Fitting a nanobody to a YlxR domain protein

The site on this YlxR domain-containing protein from Bacillota mixes hydrophobic side chains with glutamates, lysine and arginine, spread over helices, strands and loops. A binder has to cover the greasy parts while leaving the charged groups either paired or in water.

Target sequence: MKKKTPPMRICVGCGELCNKKEMLRIVASPEGTIAIDRTGKAAGRGAYIEPKAECFETAYKAKRLERSLKRAVSADIYENLKAELGLNEAE

Starting nanobody sequence: QVQLQESGGGLVQAGGSLRLSCAASGSSVKKSMATWYRQAPGKQREWVATMLFKDFIFYASSVEGRFTLSRDNAKNTVYLQMNSLKPEDTAVYYCNLFRRFRNYWGQGTQVTVSS

Structure prediction before any mutation:
Amino acid sequence: MKKKTPPMRICVGCGELCNKKEMLRIVASPEGTIAIDRTGKAAGRGAYIEPKAECFETAYKAKRLERSLKRAVSADIYENLKAELGLNEAE
Amino acid sequence: QVQLQESGGGLVQAGGSLRLSCAASGSSVKKSMATWYRQAPGKQREWVATMLFKDFIFYASSVEGRFTLSRDNAKNTVYLQMNSLKPEDTAVYYCNLFRRFRNYWGQGTQVTVSS
Repeated sequence: MKKKTPPMRICVGCGELCNKKEMLRIVASPEGTIAIDRTGKAAGRGAYIEPKAECFETAYKAKRLERSLKRAVSADIYENLKAELGLNEAE
Repeated sequence: QVQLQESGGGLVQAGGSLRLSCAASGSSVKKSMATWYRQAPGKQREWVATMLFKDFIFYASSVEGRFTLSRDNAKNTVYLQMNSLKPEDTAVYYCNLFRRFRNYWGQGTQVTVSS
């Protein structure tokens, strides 16, 4: 019995092909909501990022999330994502 | 000044368990992305597990189901519980905290799993 290859997706941070189960999925819903998809099954266009500092840093600075989702990501949405990802500025 | 100190490494037989600790000072574990990496001699550093916030944790496929990442905010400490250890888990384990686009690293703790 042949063993199946795990599902792979490109990490928007580093551009490498990675195991989908090891990555964070951010989804743009058909209604236009952008949120972290904890299930991996939320409807909409998804972007995947490895949970590594360098990948978040690159994706954020180069606006790769907006490109991958094909949807503008407002400053408010970025701030909410930063808070959920632990990237908050000092108080 | 941020300092991280890993502890809990050692020599253990295959099938055994170890709990690694990463005690932080000068930066908040609660407000950081906490990551464990490992590096075996002659190999590239390998990602092991990441905690983004309290209940959002990712594991490398090679350790999922055997390792558990957790933290104690009152002690400002991150833990990696390692069960069912294999010789392939032998490495120096490093703790990383990432906050405000700054990386903080510990010195590493050696884990050796004998057959």

Residues are numbered sequentially along each chain, without an antibody numbering scheme. The structures and binding changes described here all come from computational prediction, and none was measured in the lab. Each round edits the binder in the incumbent, the best design so far, and is compared with it.

Round 1 makes F53P+F56M in CDR2. Binder Phe53 lies against target Glu84, and binder Phe56 covers target Leu24, Ile36 and Arg38. The pair comes out ahead in the prediction and is carried forward. Pro53 now meets target Leu85 and Gly86, while Met56 keeps the partners of the ring it replaces. Proline may steady the loop, and methionine offers a flexible nonpolar cover, but their contributions cannot be separated.

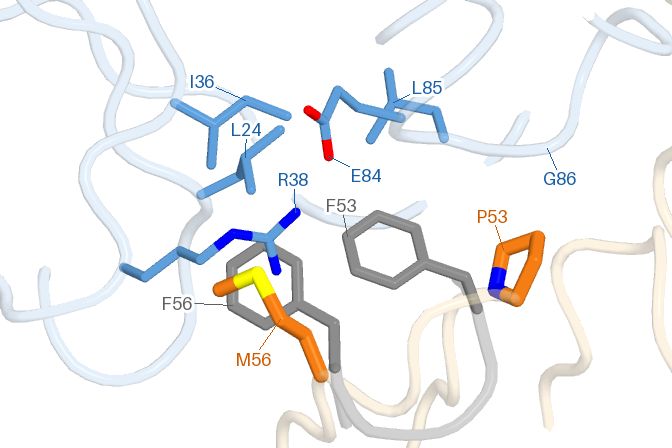
F56M and F53P near target Leu24, Ile36, Arg38, Glu84, Leu85 and Gly86, with old side chains gray, new ones orange and target residues blue. Throughout, dashed lines are the polar contacts of just the one model drawn; some don't hold up in repeat predictions, and the text doesn't count them.

Round 2 tries M56Q+R100N. Binder Met56 rests on target Leu24, Ile36 and Arg38, and Arg100 in CDR3 lies along target Glu89. The variant scores far below the incumbent. It has no reliable binding geometry, so new contacts cannot be read. Plausibly an amide suits the leucine and isoleucine poorly, or the positive charge near Glu89 is missed.

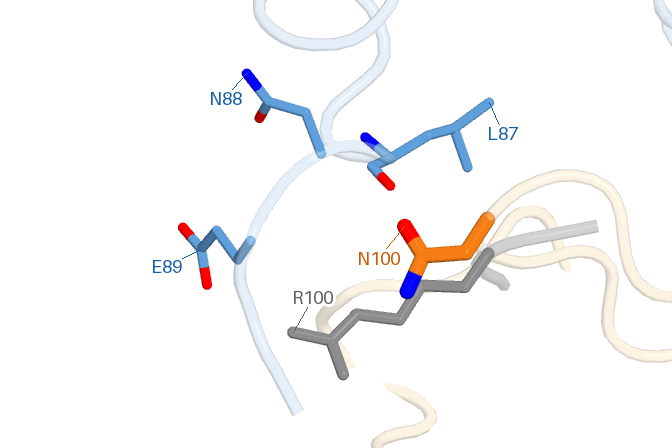
R100N beside target Leu87, Asn88 and Glu89.

Round 3 combines P53I+F98R. The binder's Pro53 touches target Leu85 and Gly86, and its Phe98 in CDR3 touches target Ala53 and Leu87. The result is a large predicted loss, and the nanobody cannot be placed with confidence. Burying arginine among nonpolar side chains could be costly, though removing the proline may also unsettle CDR2.

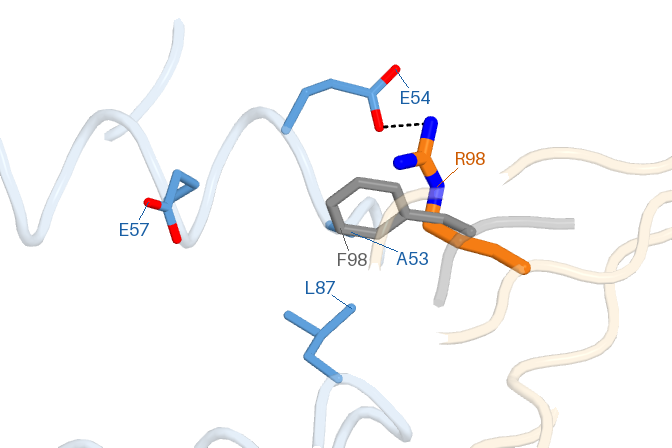
F98R with target Ala53, Glu54, Glu57 and Leu87.

In round 4 the edits are L52W+F58S, both in CDR2. Binder Leu52 contacts target Leu85, and binder Phe58 spreads over target Met23, Leu24 and Pro51. This design underperforms badly in silico and yields no dependable complex. Tryptophan may crowd the space at 52, and serine would leave a hydrophobic patch uncovered at 58. Either could account for the drop.

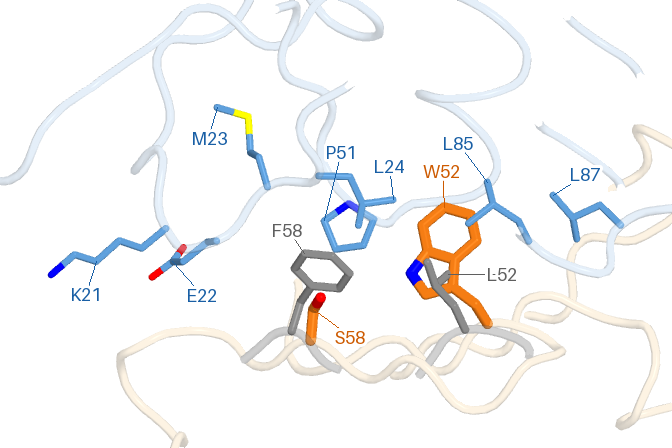
L52W and F58S among target Glu22, Met23, Leu24, Pro51, Leu85 and Leu87.

Round 5 tests T50V+F58L. Thr50 in CDR2 leans on target Pro51 and hydrogen bonds to its backbone, while binder Phe58 still covers target Met23, Leu24 and Pro51. The variant comes out behind in the prediction. Val50 still touches Pro51 but has no hydroxyl for the bond. Leu58 keeps the same partners, and binder Leu52 picks up target Leu24. The lost bond is the most visible explanation, although leucine also offers less surface than the ring did.

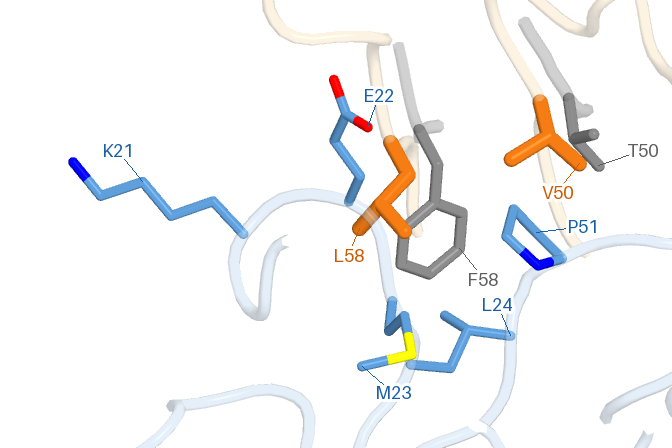
F58L and T50V next to target Lys21, Glu22, Met23, Leu24 and Pro51.

Round 6 makes the single edit M33V in CDR1, where the methionine touches target Pro51 and Lys52. It brings a predicted gain, and Val33 joins the incumbent. The valine sits against different partners, target Phe56 and Leu85. Elsewhere on the binder, Leu52 reaches target Glu84, Lys54 forms a backbone hydrogen bond to that same residue, and Phe98 adds target Leu85, while Met56 lets go of target Leu24. A compact nonpolar side chain seems to let the surrounding loops settle against the end of the target's last helix.

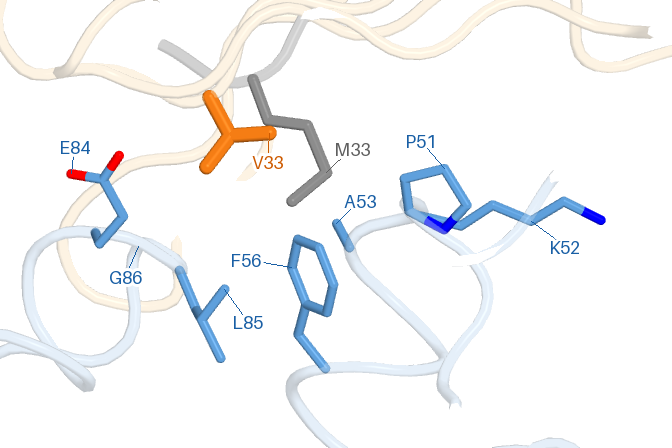
M33V with target Pro51, Lys52, Ala53, Phe56, Glu84 and Leu85.

Round 7 introduces V33Y+P53K. Binder Val33 contacts target Phe56 and Leu85, and binder Pro53 now lies by target Glu84. The pair is far inferior by the score, with no trustworthy arrangement of the two chains. Lysine could in principle pair with the glutamate, but any such benefit appears outweighed by tyrosine's bulk at 33, the loss of proline's rigidity, or both.

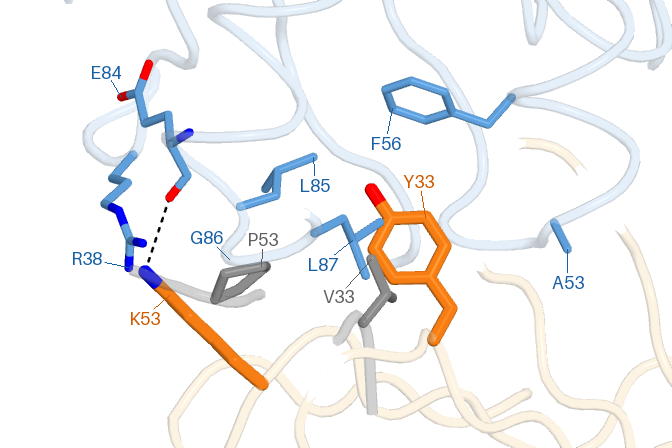
V33Y and P53K near target Arg38, Phe56, Glu84, Leu85 and Leu87.

Round 8 pairs V33F+I57D. Binder Val33 again starts against target Phe56 and Leu85, and Ile57 in CDR2 makes a backbone hydrogen bond to target Arg38. The design falls far behind in the prediction. The nanobody sits differently, with Phe33 on target Pro51 and Leu87 and Asp57 making no lasting contact. Binder Leu52 loses target Phe56 and Glu84, and framework Trp47 loses target Pro51, although binder Pro53 and Met56 regain earlier partners. A ring may be too bulky at 33, as round 7 also suggests, but the aspartate could share the blame.

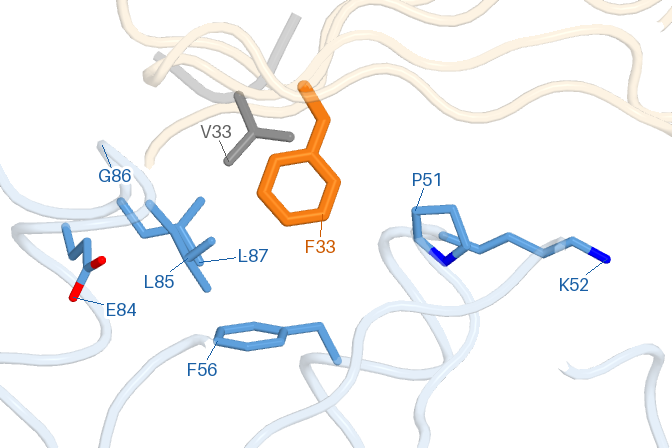
V33F among target Pro51, Lys52, Phe56, Leu85 and Leu87.

Round 9 applies T50Y+M56Q. Binder Thr50 holds its hydrogen bond to the backbone of target Pro51, and binder Met56 rests on target Ile36 and Arg38. A large predicted loss follows, and the binding mode is left uncertain. Tyrosine's hydroxyl lies much farther out than threonine's and probably cannot make the same bond. Glutamine at 56 has now appeared in two poor variants, though never alone.

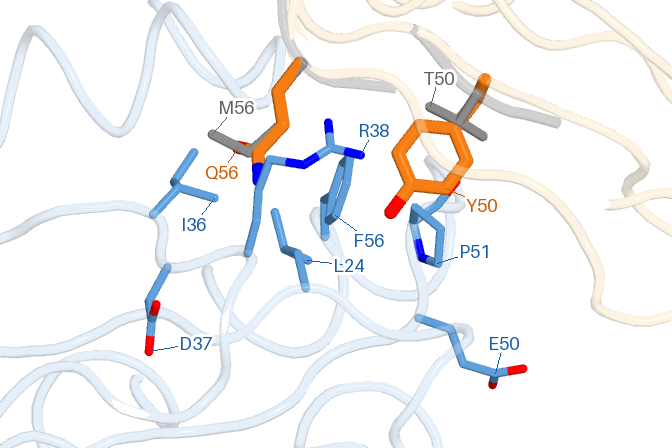
T50Y and M56Q, laid onto the earlier design's pose, with target Leu24, Ile36, Arg38, Pro51 and Phe56.

Round 10 changes only F98L. The binder's ring touches target Ala53, Leu85, Gly86 and Leu87. The leucine variant scores far below the incumbent and finds no convincing place on the target. Since this edit stands alone and keeps the position nonpolar, hydrophobicity is apparently not enough. The broad, flat ring is probably needed to span the helix and loop residues here.

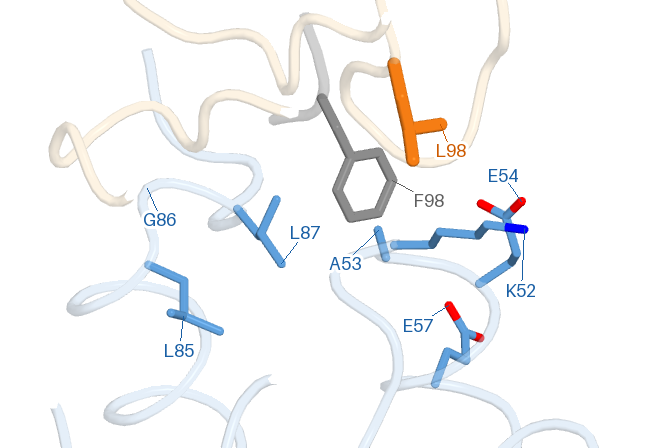
F98L beside target Ala53, Glu57, Leu85, Gly86 and Leu87.

Round 11 makes D55G+F101L. Asp55 in CDR2 has no consistent partner on the target. Phe101 in CDR3 touches target Glu57, Tyr60, Leu87, Asn88 and Glu89, and its backbone hydrogen bonds to that of target Gly86. The pair outperforms the incumbent in silico, and both edits are kept. Gly55 also stays clear of the target, while Leu101 retains Tyr60, Leu87, Glu89 and the backbone bond. The contacts do not explain the gain. Glycine may ease the CDR2 turn or remove an unhelpful charge facing an acidic target surface, or leucine may simply fit more comfortably.

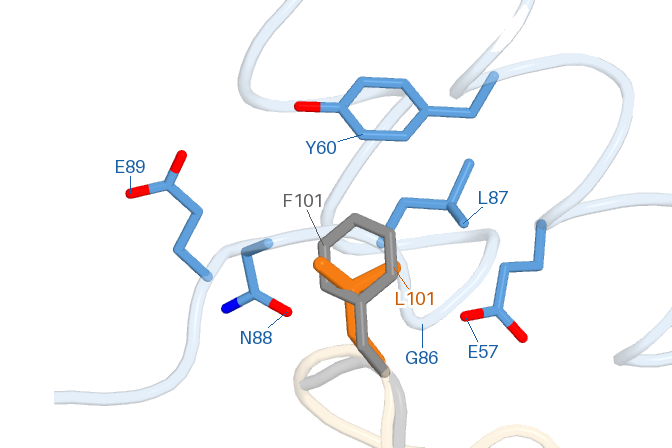
F101L with target Glu57, Tyr60, Gly86, Leu87, Asn88 and Glu89.

Round 12 tries L52P+F58I. Binder Leu52 lies against target Phe56 and Glu84, and binder Phe58 against target Leu24, Arg38 and Pro51. The variant underperforms by a wide margin in silico, and its placement is too uncertain to interpret. A second proline directly before binder Pro53 could distort CDR2, and branched isoleucine may cover less of the target than the ring.

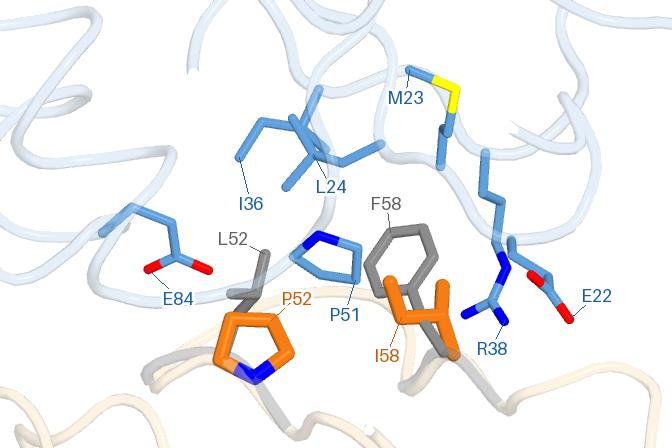
F58I and L52P, laid onto the earlier design's pose, near target Leu24, Ile36, Arg38, Pro51 and Glu84.

Round 13 brings in T50R+L101R. Binder Thr50 bonds to the backbone of target Pro51, and binder Leu101 touches target Tyr60, Leu87 and Glu89 while bonding to the Gly86 backbone. The prediction puts this design far behind, without a credible complex. Despite the glutamates nearby, arginine may be too long for the close contact at 50 or too polar beside the tyrosine and leucine that meet 101.

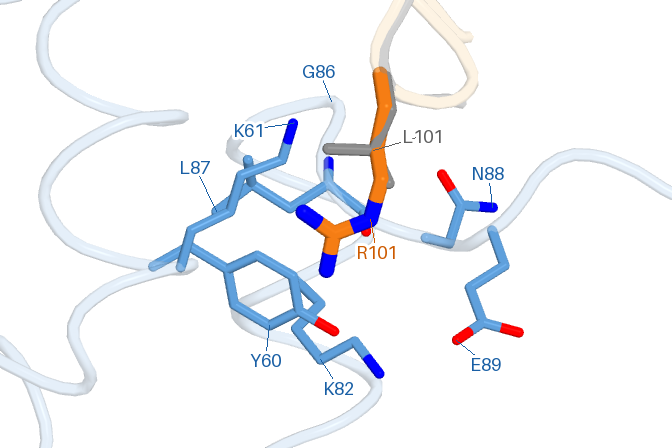
L101R, laid onto the earlier design's pose, with target Tyr60, Lys61, Gly86, Leu87 and Glu89.

Round 14 tests Y59W+R100K. Tyr59 in CDR2 only grazes target Glu22. Binder Arg100 runs along target Asn88, Glu89 and Ala90, with a backbone hydrogen bond to the backbone of Gly86. The variant scores about level with the incumbent and is not adopted. Trp59 just brushes target Glu22 and Arg38, and Lys100 keeps Ala90 and the backbone bond. Position 59 appears peripheral, and at 100 the backbone bond and perhaps the charge seem to matter more than the exact side chain.

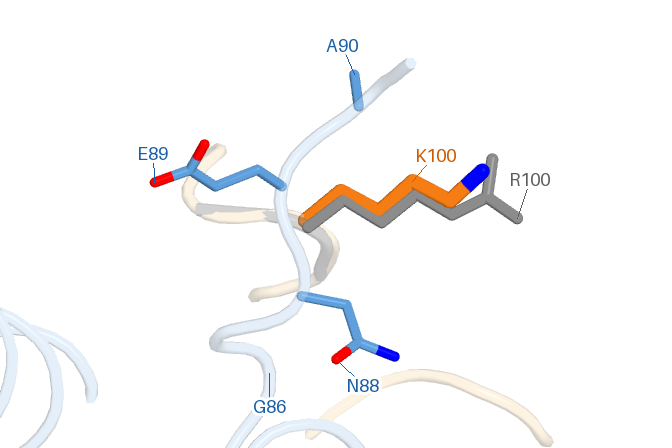
R100K next to target Gly86, Asn88, Glu89 and Ala90.

Round 15 combines L52W+L101Y. Binder Leu52 contacts target Phe56 and Glu84, and binder Leu101 contacts target Tyr60, Leu87 and Glu89 alongside its bond to Gly86. The outcome is a large predicted loss. The nanobody is displaced, with Trp52 on target Pro51 and Leu85 and Tyr101 touching only target Glu57, its backbone bond gone. Binder Val33 leaves target Phe56, and binder Ile57 and Phe58 both part from target Arg38. Tryptophan's bulk is a likely cause, since position 101 has held a ring before, but tyrosine's hydroxyl could contribute.

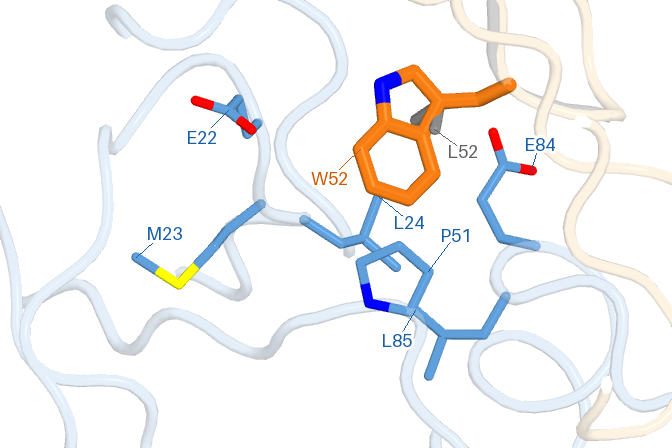
L52W, with the old binder laid onto the new pose, among target Met23, Leu24, Pro51, Glu84 and Leu85.

Round 16 makes L52F alone, again replacing the leucine that touches target Phe56 and Glu84. The variant is inferior by the score. Phe52 keeps both partners and adds target Leu24 and Leu85, but binder Val33 loses target Phe56. The larger ring seems to gain its contacts at a neighbor's expense, so touching more of the target need not mean a better fit.

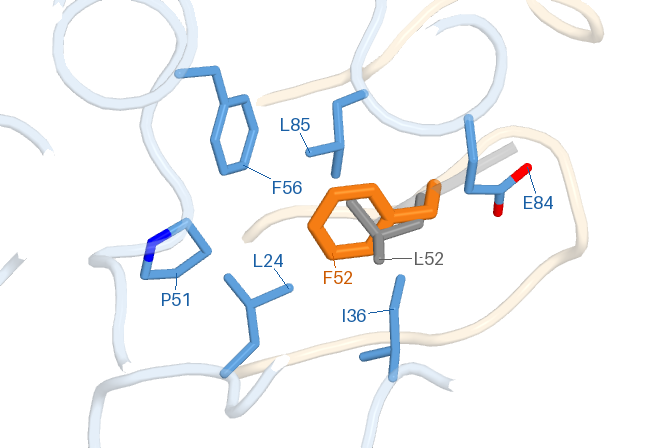
L52F with target Leu24, Ile36, Pro51, Phe56, Glu84 and Leu85.

Round 17 makes L101M, at the leucine that meets target Tyr60, Leu87 and Glu89 and bonds to the Gly86 backbone. The prediction shows essentially no change, and leucine stays. Met101 keeps Tyr60, Leu87 and the bond, and trades Glu89 for target Glu57 and Lys61. Framework Ser61 of the binder gains a hydrogen bond to target Asn19. Position 101 seems to accept nonpolar side chains of different shapes.

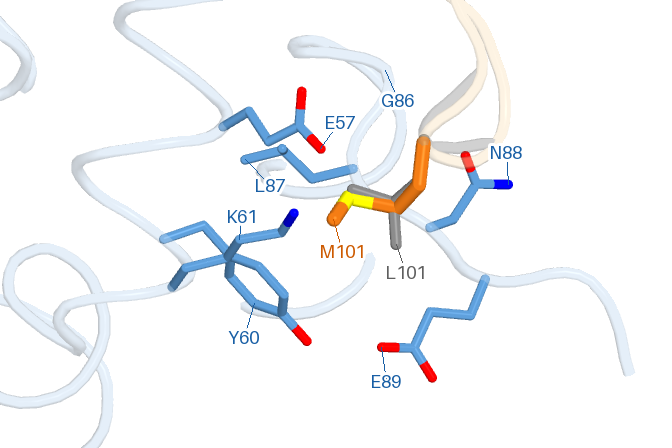
L101M near target Glu57, Tyr60, Lys61, Gly86, Leu87 and Glu89.

The best design overall is the one from round 11, carrying M33V+F53P+D55G+F56M+F101L. It comes out far ahead of the starting nanobody in the prediction, and its interface is modelled with confidence.

Final sequence: QVQLQESGGGLVQAGGSLRLSCAASGSSVKKSVATWYRQAPGKQREWVATMLPKGMIFYASSVEGRFTLSRDNAKNTVYLQMNSLKPEDTAVYYCNLFRRLRNYWGQGTQVTVSS

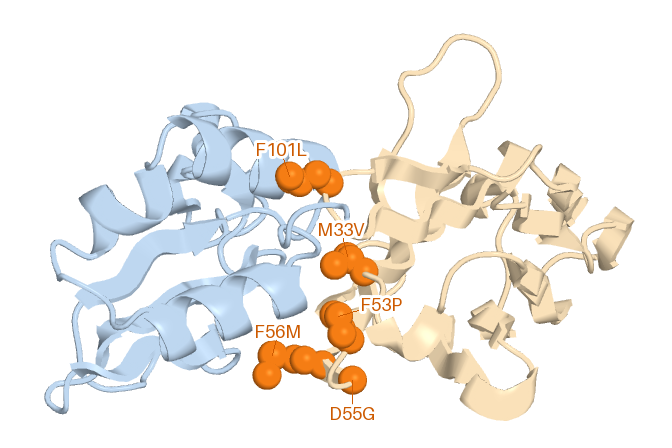
The whole final complex, with the target pale blue, the binder pale orange and side chains that differ from the start shown as orange spheres.

On this target, the predictions favor closely sized nonpolar side chains held in place by hydrogen bonds that mostly involve backbone. The clearest preferences, each from a single edit, are a compact valine at binder position 33 against target Phe56 and Leu85, leucine over phenylalanine at 52 beside target Phe56 and Glu84, and phenylalanine over leucine at 98 across target Ala53 and Leu85 to Leu87.

Paired edits give weaker support for keeping the binder's Thr50 on target Pro51, Pro53 by target Glu84, nonpolar Met56 on target Ile36 and Arg38, and aromatic Phe58 over target Leu24, Arg38 and Pro51. Binder position 100 appears to take arginine or lysine, and 101 takes leucine or methionine against target Tyr60 and Leu87, with both backbones bonded to target Gly86. The modelled interface also uses backbone bonds from binder Lys54 to target Glu84 and from binder Ile57 to target Arg38, along with framework Trp47 and Ser61 around target Glu22. The predictions argue against aromatic rings at 33 or 52, smaller side chains at 58 or 98, and polar or charged groups on the hydrophobic contacts at 56, 98 and 101, even when a glutamate lies close by.